# Mutating a nanobody against an Aurantimonas toxin

The target is a toxin from Aurantimonas sp. 22II-16-19i, possibly a single domain of it.

Target sequence: MKIAWSDEKDAILKQQYGFGFDRVVVALSAERLLDERAHPNRVRYPHQYQWIVEIDGYAWVVPFVRRADGVFFKTMYPSRKATKHYLESRK

Starting nanobody, numbered sequentially rather than by an antibody scheme: QVQLVESGGGSAQPGGSLRLSCAVSGSTDNIEAGGWFRQAPGKQRELVARILSDDSYTNYADSVKGRFTISRDNGWNTVYLQSNSLKPEDSAVYYCNVIQETPDGWGAYDYWGQGTQVTVSS

Structure prediction before any mutation:
């Protein structure tokens, strides 16, 4: 599976959070994927999904587009709701 | 929309303290993170401190750990940076940032203030 992202977006995220998309790849490799969600508007966005990953004890939402040969990460941001749901409930 | 205005900057002696405030106005629903960043002349902007919607989750640059404390009110109306034991290398323009999840939950907006100057004499 090929994982790609915009270098420009990655730089913005690194400035915002102190890390970027590479931490998502590390989390996936460390089996820290908590869930996958499909975009609810399947007609408009049939290829858009979200991964929920654990980074440093908190859940991060990673919207992405699925392609034939892999995924393209769009952004990432932390989620209190996802943290409560997936991590504090002992998945 | 969200607007951010920083205040509390100014001059300090080494070892002194400043309390920076970021007034957050507009729609504060779905803010997931806030932060303080700084940029010294000729350097890239760097993260100083970050606080999440669960405010027990904070993160600090190594250069400020133990000296700076980020906090916020429950409603995201203000984000604070208490800057103690100031050093000349802390001199920079300090910027506030918040991250707000989009209404559909499939993206995020980021907002930045105009910055406030902190100058610590050598």

Every structure and binding effect described here is computed, not measured.

## Round 1: E32P and R50P

With E32P and R50P, the binder's predicted affinity falls sharply. Originally, E32 in CDR1 lies against target P78 and S79 and hydrogen-bonds to the backbone of target R80, while R50 in CDR2 rests on target Y17 and bonds to its backbone. The mutant cannot be placed reliably. Proline can make neither side-chain bond and may distort the binder's backbone, but either mutation could be responsible. The starting design remains the incumbent, the best so far.

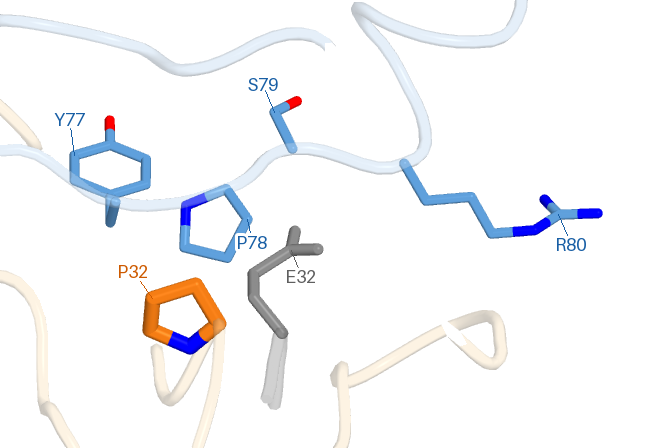
E32P beside target Y77, P78, S79 and R80, with the old side chain gray, the new one orange and target residues blue. In every panel, a dashed line is a polar contact in that particular model; the discussion ignores those that don't recur across predictions.

## Round 2: W106L

Once W106L is made, the modelled interaction is severely undermined. The CDR3 tryptophan spreads across target R37, A38, H39, P40, Y49 and Q50. With leucine, no convincing complex emerges. A branched, purely hydrophobic side chain may suit this largely polar patch poorly. The mutation is dropped.

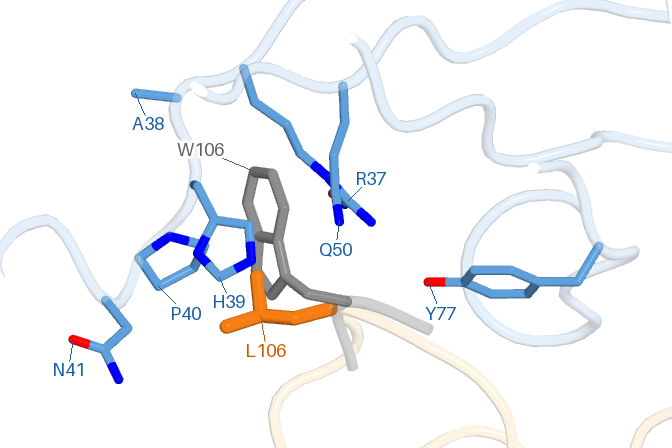
W106L near target R37, H39, P40 and Q50.

## Round 3: S53A and A108V

The predicted interface for S53A with A108V is likely better than the incumbent's. Position 53 in CDR2 keeps its contact and hydrogen bond with target R80, since that bond uses the binder's backbone and needs no hydroxyl. In CDR3, V108 meets target Y77 as alanine did, perhaps covering more of the ring. Binder D54 stops leaning on target R80. Neither mutation can claim the gain alone, and both enter the new incumbent.

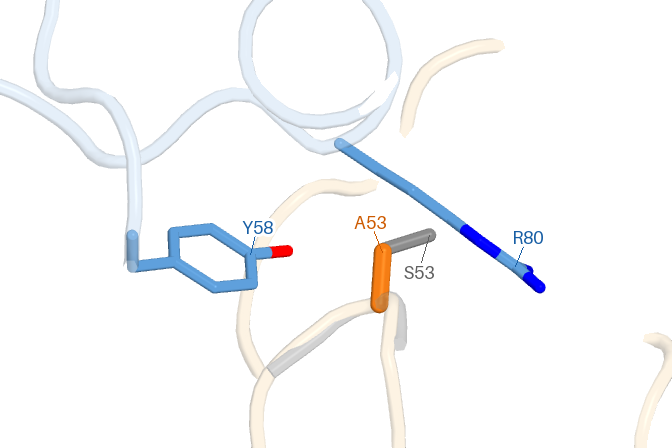
S53A beside target Y58 and R80.

## Round 4: I99W

With I99W, the computed affinity drops steeply. In the incumbent, I99 in CDR3 only grazes target Q16 and Y17, yet enlarging it leaves no dependable binding geometry. Light contact need not mean spare room, and the indole may simply be too bulky. I99 stays.

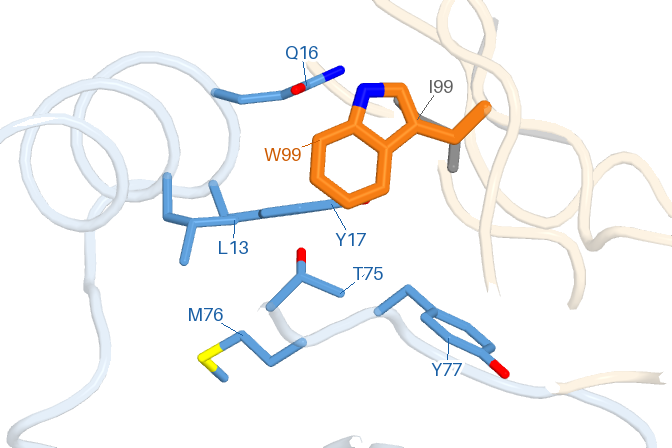
I99W among target Q16, Y17, T75 and Y77.

## Round 5: E101F and W106L

Once E101F and W106L are made, the predicted interaction is greatly weakened. E101 in CDR3 normally lies against target Y77 and hydrogen-bonds to it, while W106 covers the patch around target H39 and Q50. The mutant has no trustworthy placement. Because W106L was already damaging alone, this round says little about E101F. Neither is kept.

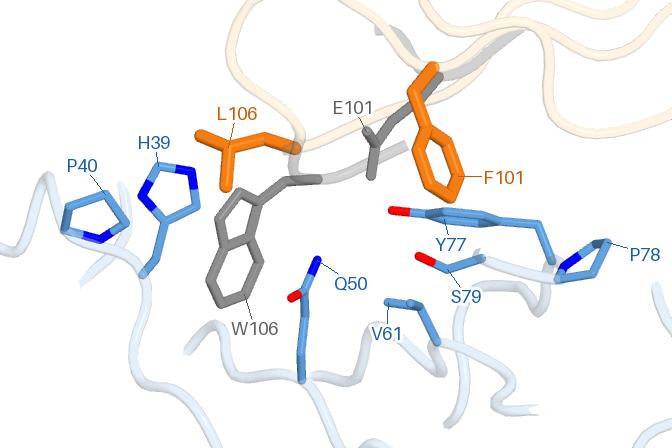
W106L and E101F laid onto the earlier design's pose, near target H39, Q50 and Y77.

## Round 6: E101F and W106Q

For E101F with W106Q, the modelled interface is likely far worse than the incumbent's. Phenylalanine cannot reproduce the glutamate's hydrogen bond to target Y77, and glutamine offers much less surface than tryptophan around target H39. With no reliable complex to inspect, this pair alone cannot tell us which loss matters. The incumbent stands.

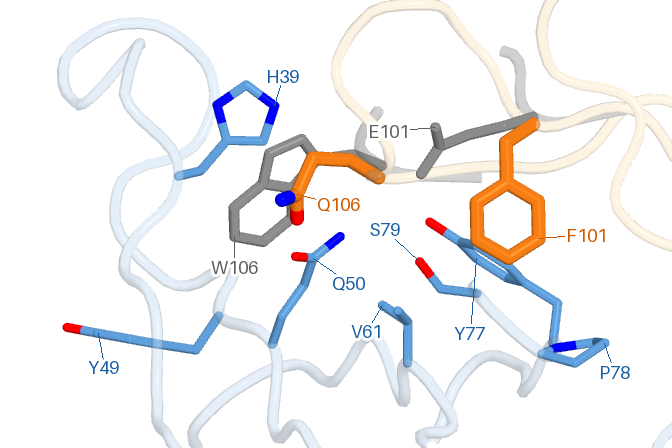
W106Q and E101F laid onto the earlier design's pose, near target H39, Y49, Q50 and Y77.

## Round 7: W106Q

With W106Q alone, the predicted affinity rises. The tryptophan's broad footprint shrinks to a contact with target H39, so the contacts do not explain the gain. Glutamine may suit the polar surroundings, and like tryptophan, but unlike leucine, it can donate a side-chain hydrogen bond.

W106Q is carried forward. This design differs from the round 6 mutant only at position 101, which identifies E101F as the harmful change there.

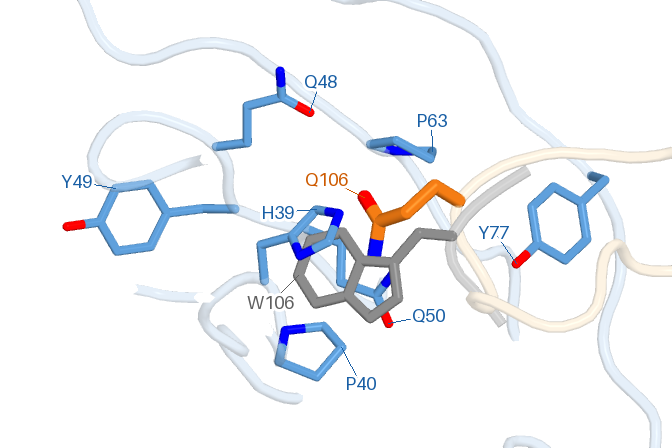
W106Q near target H39, P40, Y49 and Q50.

## Round 8: V108P

Once V108P is made, the computed interaction is badly undermined. Proline still touches target Y77, but the neighbouring contacts rearrange. Binder G105 trades its backbone hydrogen bonds to target Q50 and Y77 for one to target H39, and binder Q106 leaves that histidine for target Y45. Proline's constrained backbone probably reshapes CDR3, a cost we would miss by inspecting only the mutated residue. V108 is retained.

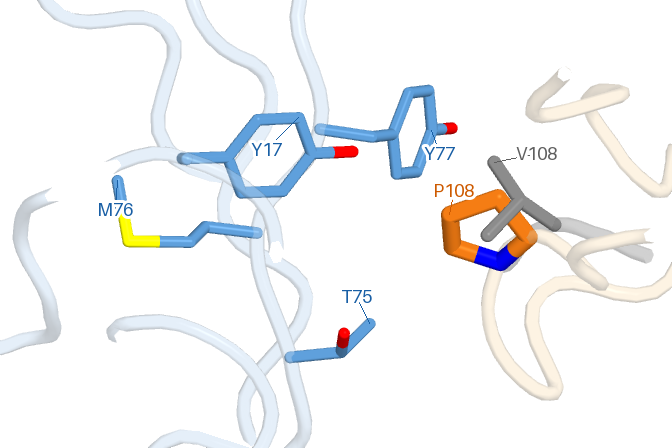
V108P beside target Y17, T75, M76 and Y77.

## Round 9: E101M

The interface predicted for E101M is likely much poorer than the incumbent's. Methionine has roughly glutamate's reach but lacks the carboxylate that bonds to target Y77, and the mutant finds no credible docking. Together with E101F, this suggests that hydrophobic contact cannot replace the polar interaction. E101 stays.

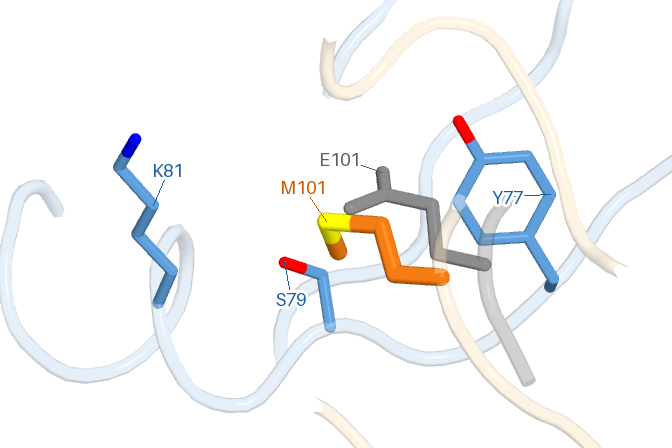
E101M near target Y77, S79 and K81.

## Round 10: A53R and N97S

With A53R and N97S, the expected affinity plunges. In the incumbent, A53 sits against target R80, and N97 in CDR3 just brushes target Q16. The mutant's position on the target is uncertain. A bulky positive side chain beside target R80 could cause crowding and repulsion, although a contribution from N97S cannot be excluded. Both are discarded.

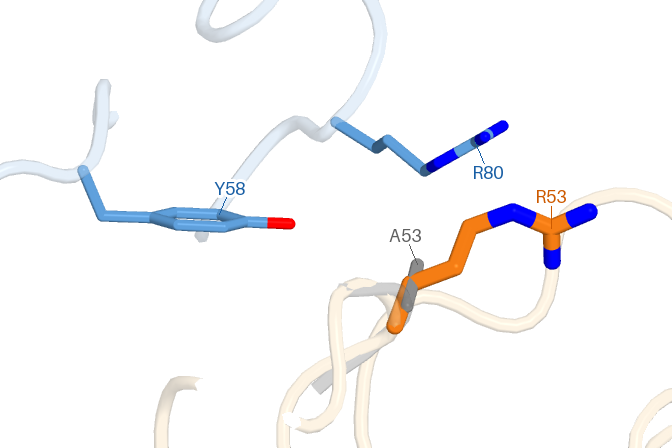
A53R beside target Y58 and R80.

## Round 11: G105R and D110N

Once G105R and D110N are made in CDR3, the modelled interaction is strengthened. R105 preserves the backbone hydrogen bonds to target Q50 and Y77, and N110 skims target Q16 as the aspartate did. Elsewhere, binder I99 gains contact with target P78, and binder Q106 gains a hydrogen bond to target Q50.

The improvement comes despite the new arginine lying near the positive target residues R37 and K81. A better-seated loop may outweigh that repulsion, though we cannot say which mutation is responsible. Both join the incumbent.

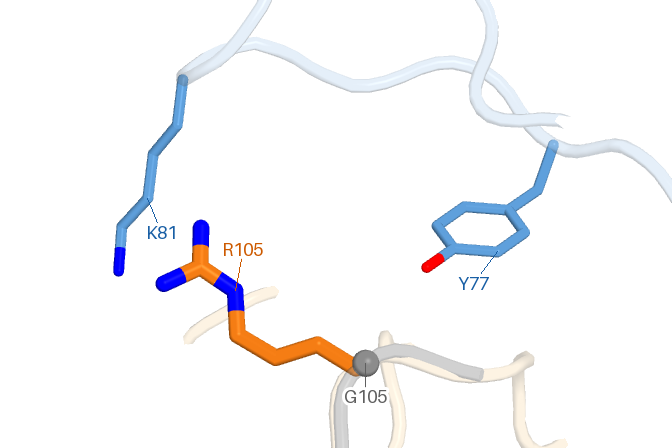
G105R near target Y77 and K81.

## Round 12: A33S

For A33S, the computed interface is likely worse than the incumbent's. Either residue at this CDR1 position makes only glancing contact with target P78. However, binder L47 loses its packing against target Y17, and binder I99 shifts from target Y17 and P78 to target Q16. The added hydroxyl may disturb how these hydrophobic side chains settle. A33 is kept.

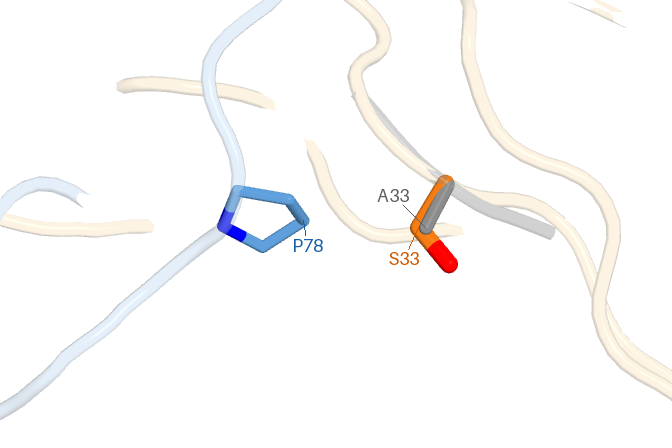
A33S beside target P78.

## Round 13: R50V and V108F

With R50V and V108F, the predicted affinity falls a long way. Valine cannot supply R50's hydrogen bond to the backbone of target Y17, and phenylalanine may overcrowd the site where V108 meets target Y77. No well-defined complex results, and the two effects cannot be separated. The incumbent is unchanged.

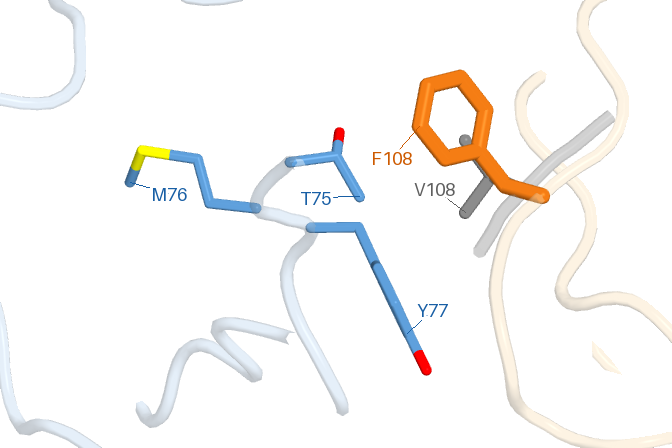
V108F near target T75, M76 and Y77.

## Round 14: R50L

Once R50L is made, the predicted interaction is preserved at about the incumbent's level. Leucine gives up the hydrogen bond to target Y17 but still rests against that residue. This suggests the bond is dispensable if the side chain packs well enough. Without a clear gain, R50 stays.

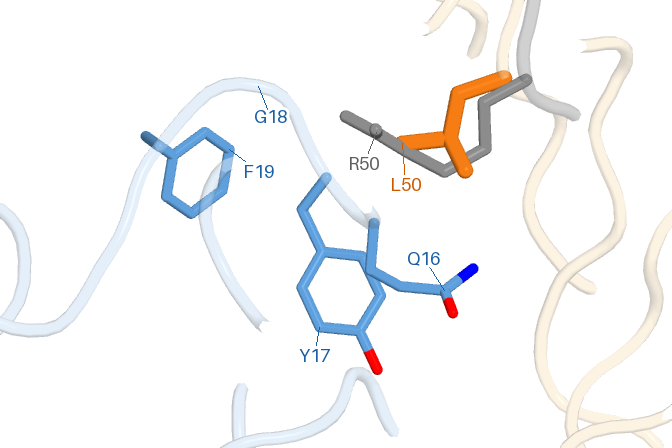
R50L beside target Q16, Y17, G18 and F19.

## Round 15: R50S and Y57L

The modelled interface for R50S with Y57L is likely far worse than the incumbent's. S50 has no stable contact with the target. L57 in CDR2 still meets target Y58 but loses the tyrosine's packing and hydrogen bond with target G57. Binder L47 also parts from target Y17, and binder D54 loses its backbone bond to target Y58. A new bond from binder N59 to the backbone of target Y17 apparently cannot compensate. Either mutation may contribute, and neither is kept.

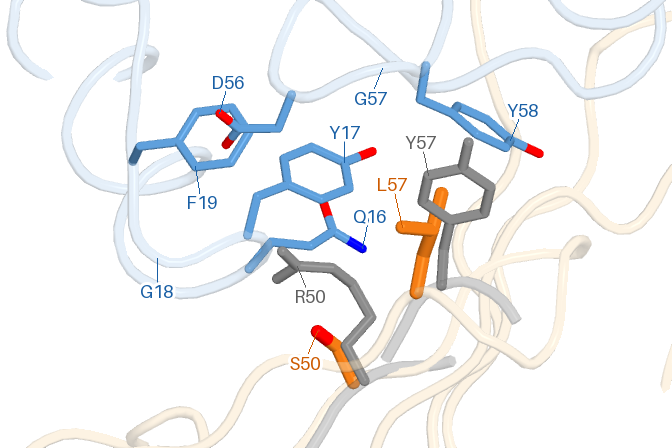
Y57L and R50S near target Y17, D56, G57 and Y58.

## Round 16: I99T

With I99T, the computed affinity falls. Isoleucine nestles against target Y17 and P78, whereas the smaller, more polar threonine scarcely reaches target Q16 and Y17. Read alongside I99W, this suggests a site suited to a medium-sized hydrophobic residue. I99 is retained.

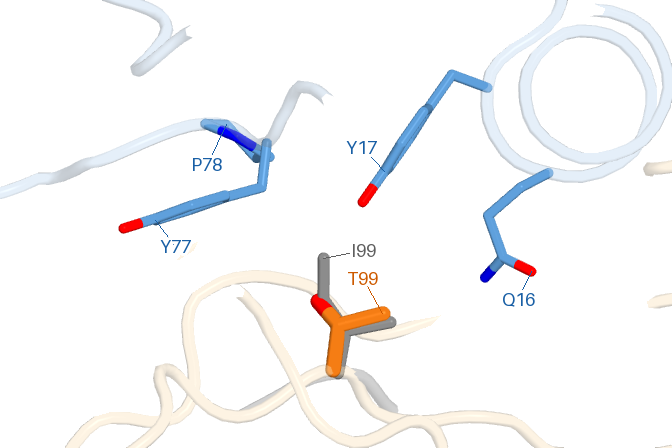
I99T among target Q16, Y17, Y77 and P78.

## The resulting design

The best design overall is the incumbent from round 11, carrying S53A, G105R, W106Q, A108V and D110N. It is predicted to bind far better than the starting nanobody, and its interface is modelled with confidence.

Final sequence: QVQLVESGGGSAQPGGSLRLSCAVSGSTDNIEAGGWFRQAPGKQRELVARILADDSYTNYADSVKGRFTISRDNGWNTVYLQSNSLKPEDSAVYYCNVIQETPDRQGVYNYWGQGTQVTVSS

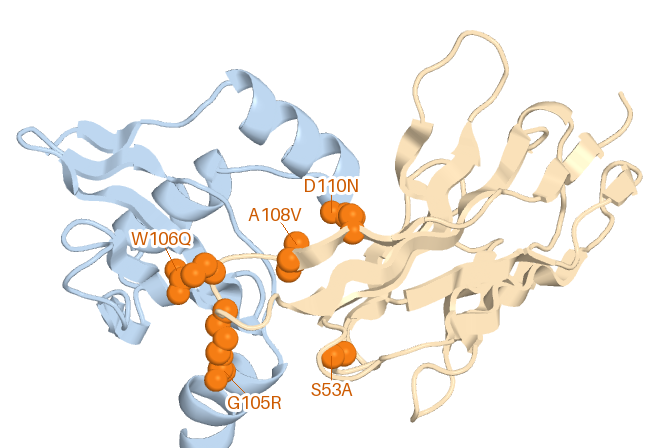
The whole final complex, with the target pale blue, the binder pale orange and side chains that differ from the start as orange spheres.

## What this target wants from a binder

The predictions favor a CDR3 arranged around target Y77, with a hydrogen-bonding glutamate at 101, a compact hydrophobic residue such as valine at 108, and a backbone at 105 that bonds to target Q50 and Y77. At binder position 106, facing target H39 and Q50, glutamine is preferred to tryptophan and strongly preferred to leucine. Binder R105 and N110 are supported only as a pair, as are A53 and V108.

Around target Y17 and P78, the models favor packing from binder L47 and I99, with arginine or leucine at 50 and alanine rather than serine at 33. The best design also keeps binder Y57 against target G57 and Y58, and binder E32 and a small residue at 53 against target R80, although these positions are never mutated alone.

The predictions argue against hydrophobic replacements for binder E101, proline at 108, and a much larger or a smaller, polar residue at 99. Prolines at 32 and 50, valine or serine at 50, arginine at 53, leucine at 57 and phenylalanine at 108 also deserve caution, though the evidence against them comes only from paired mutations.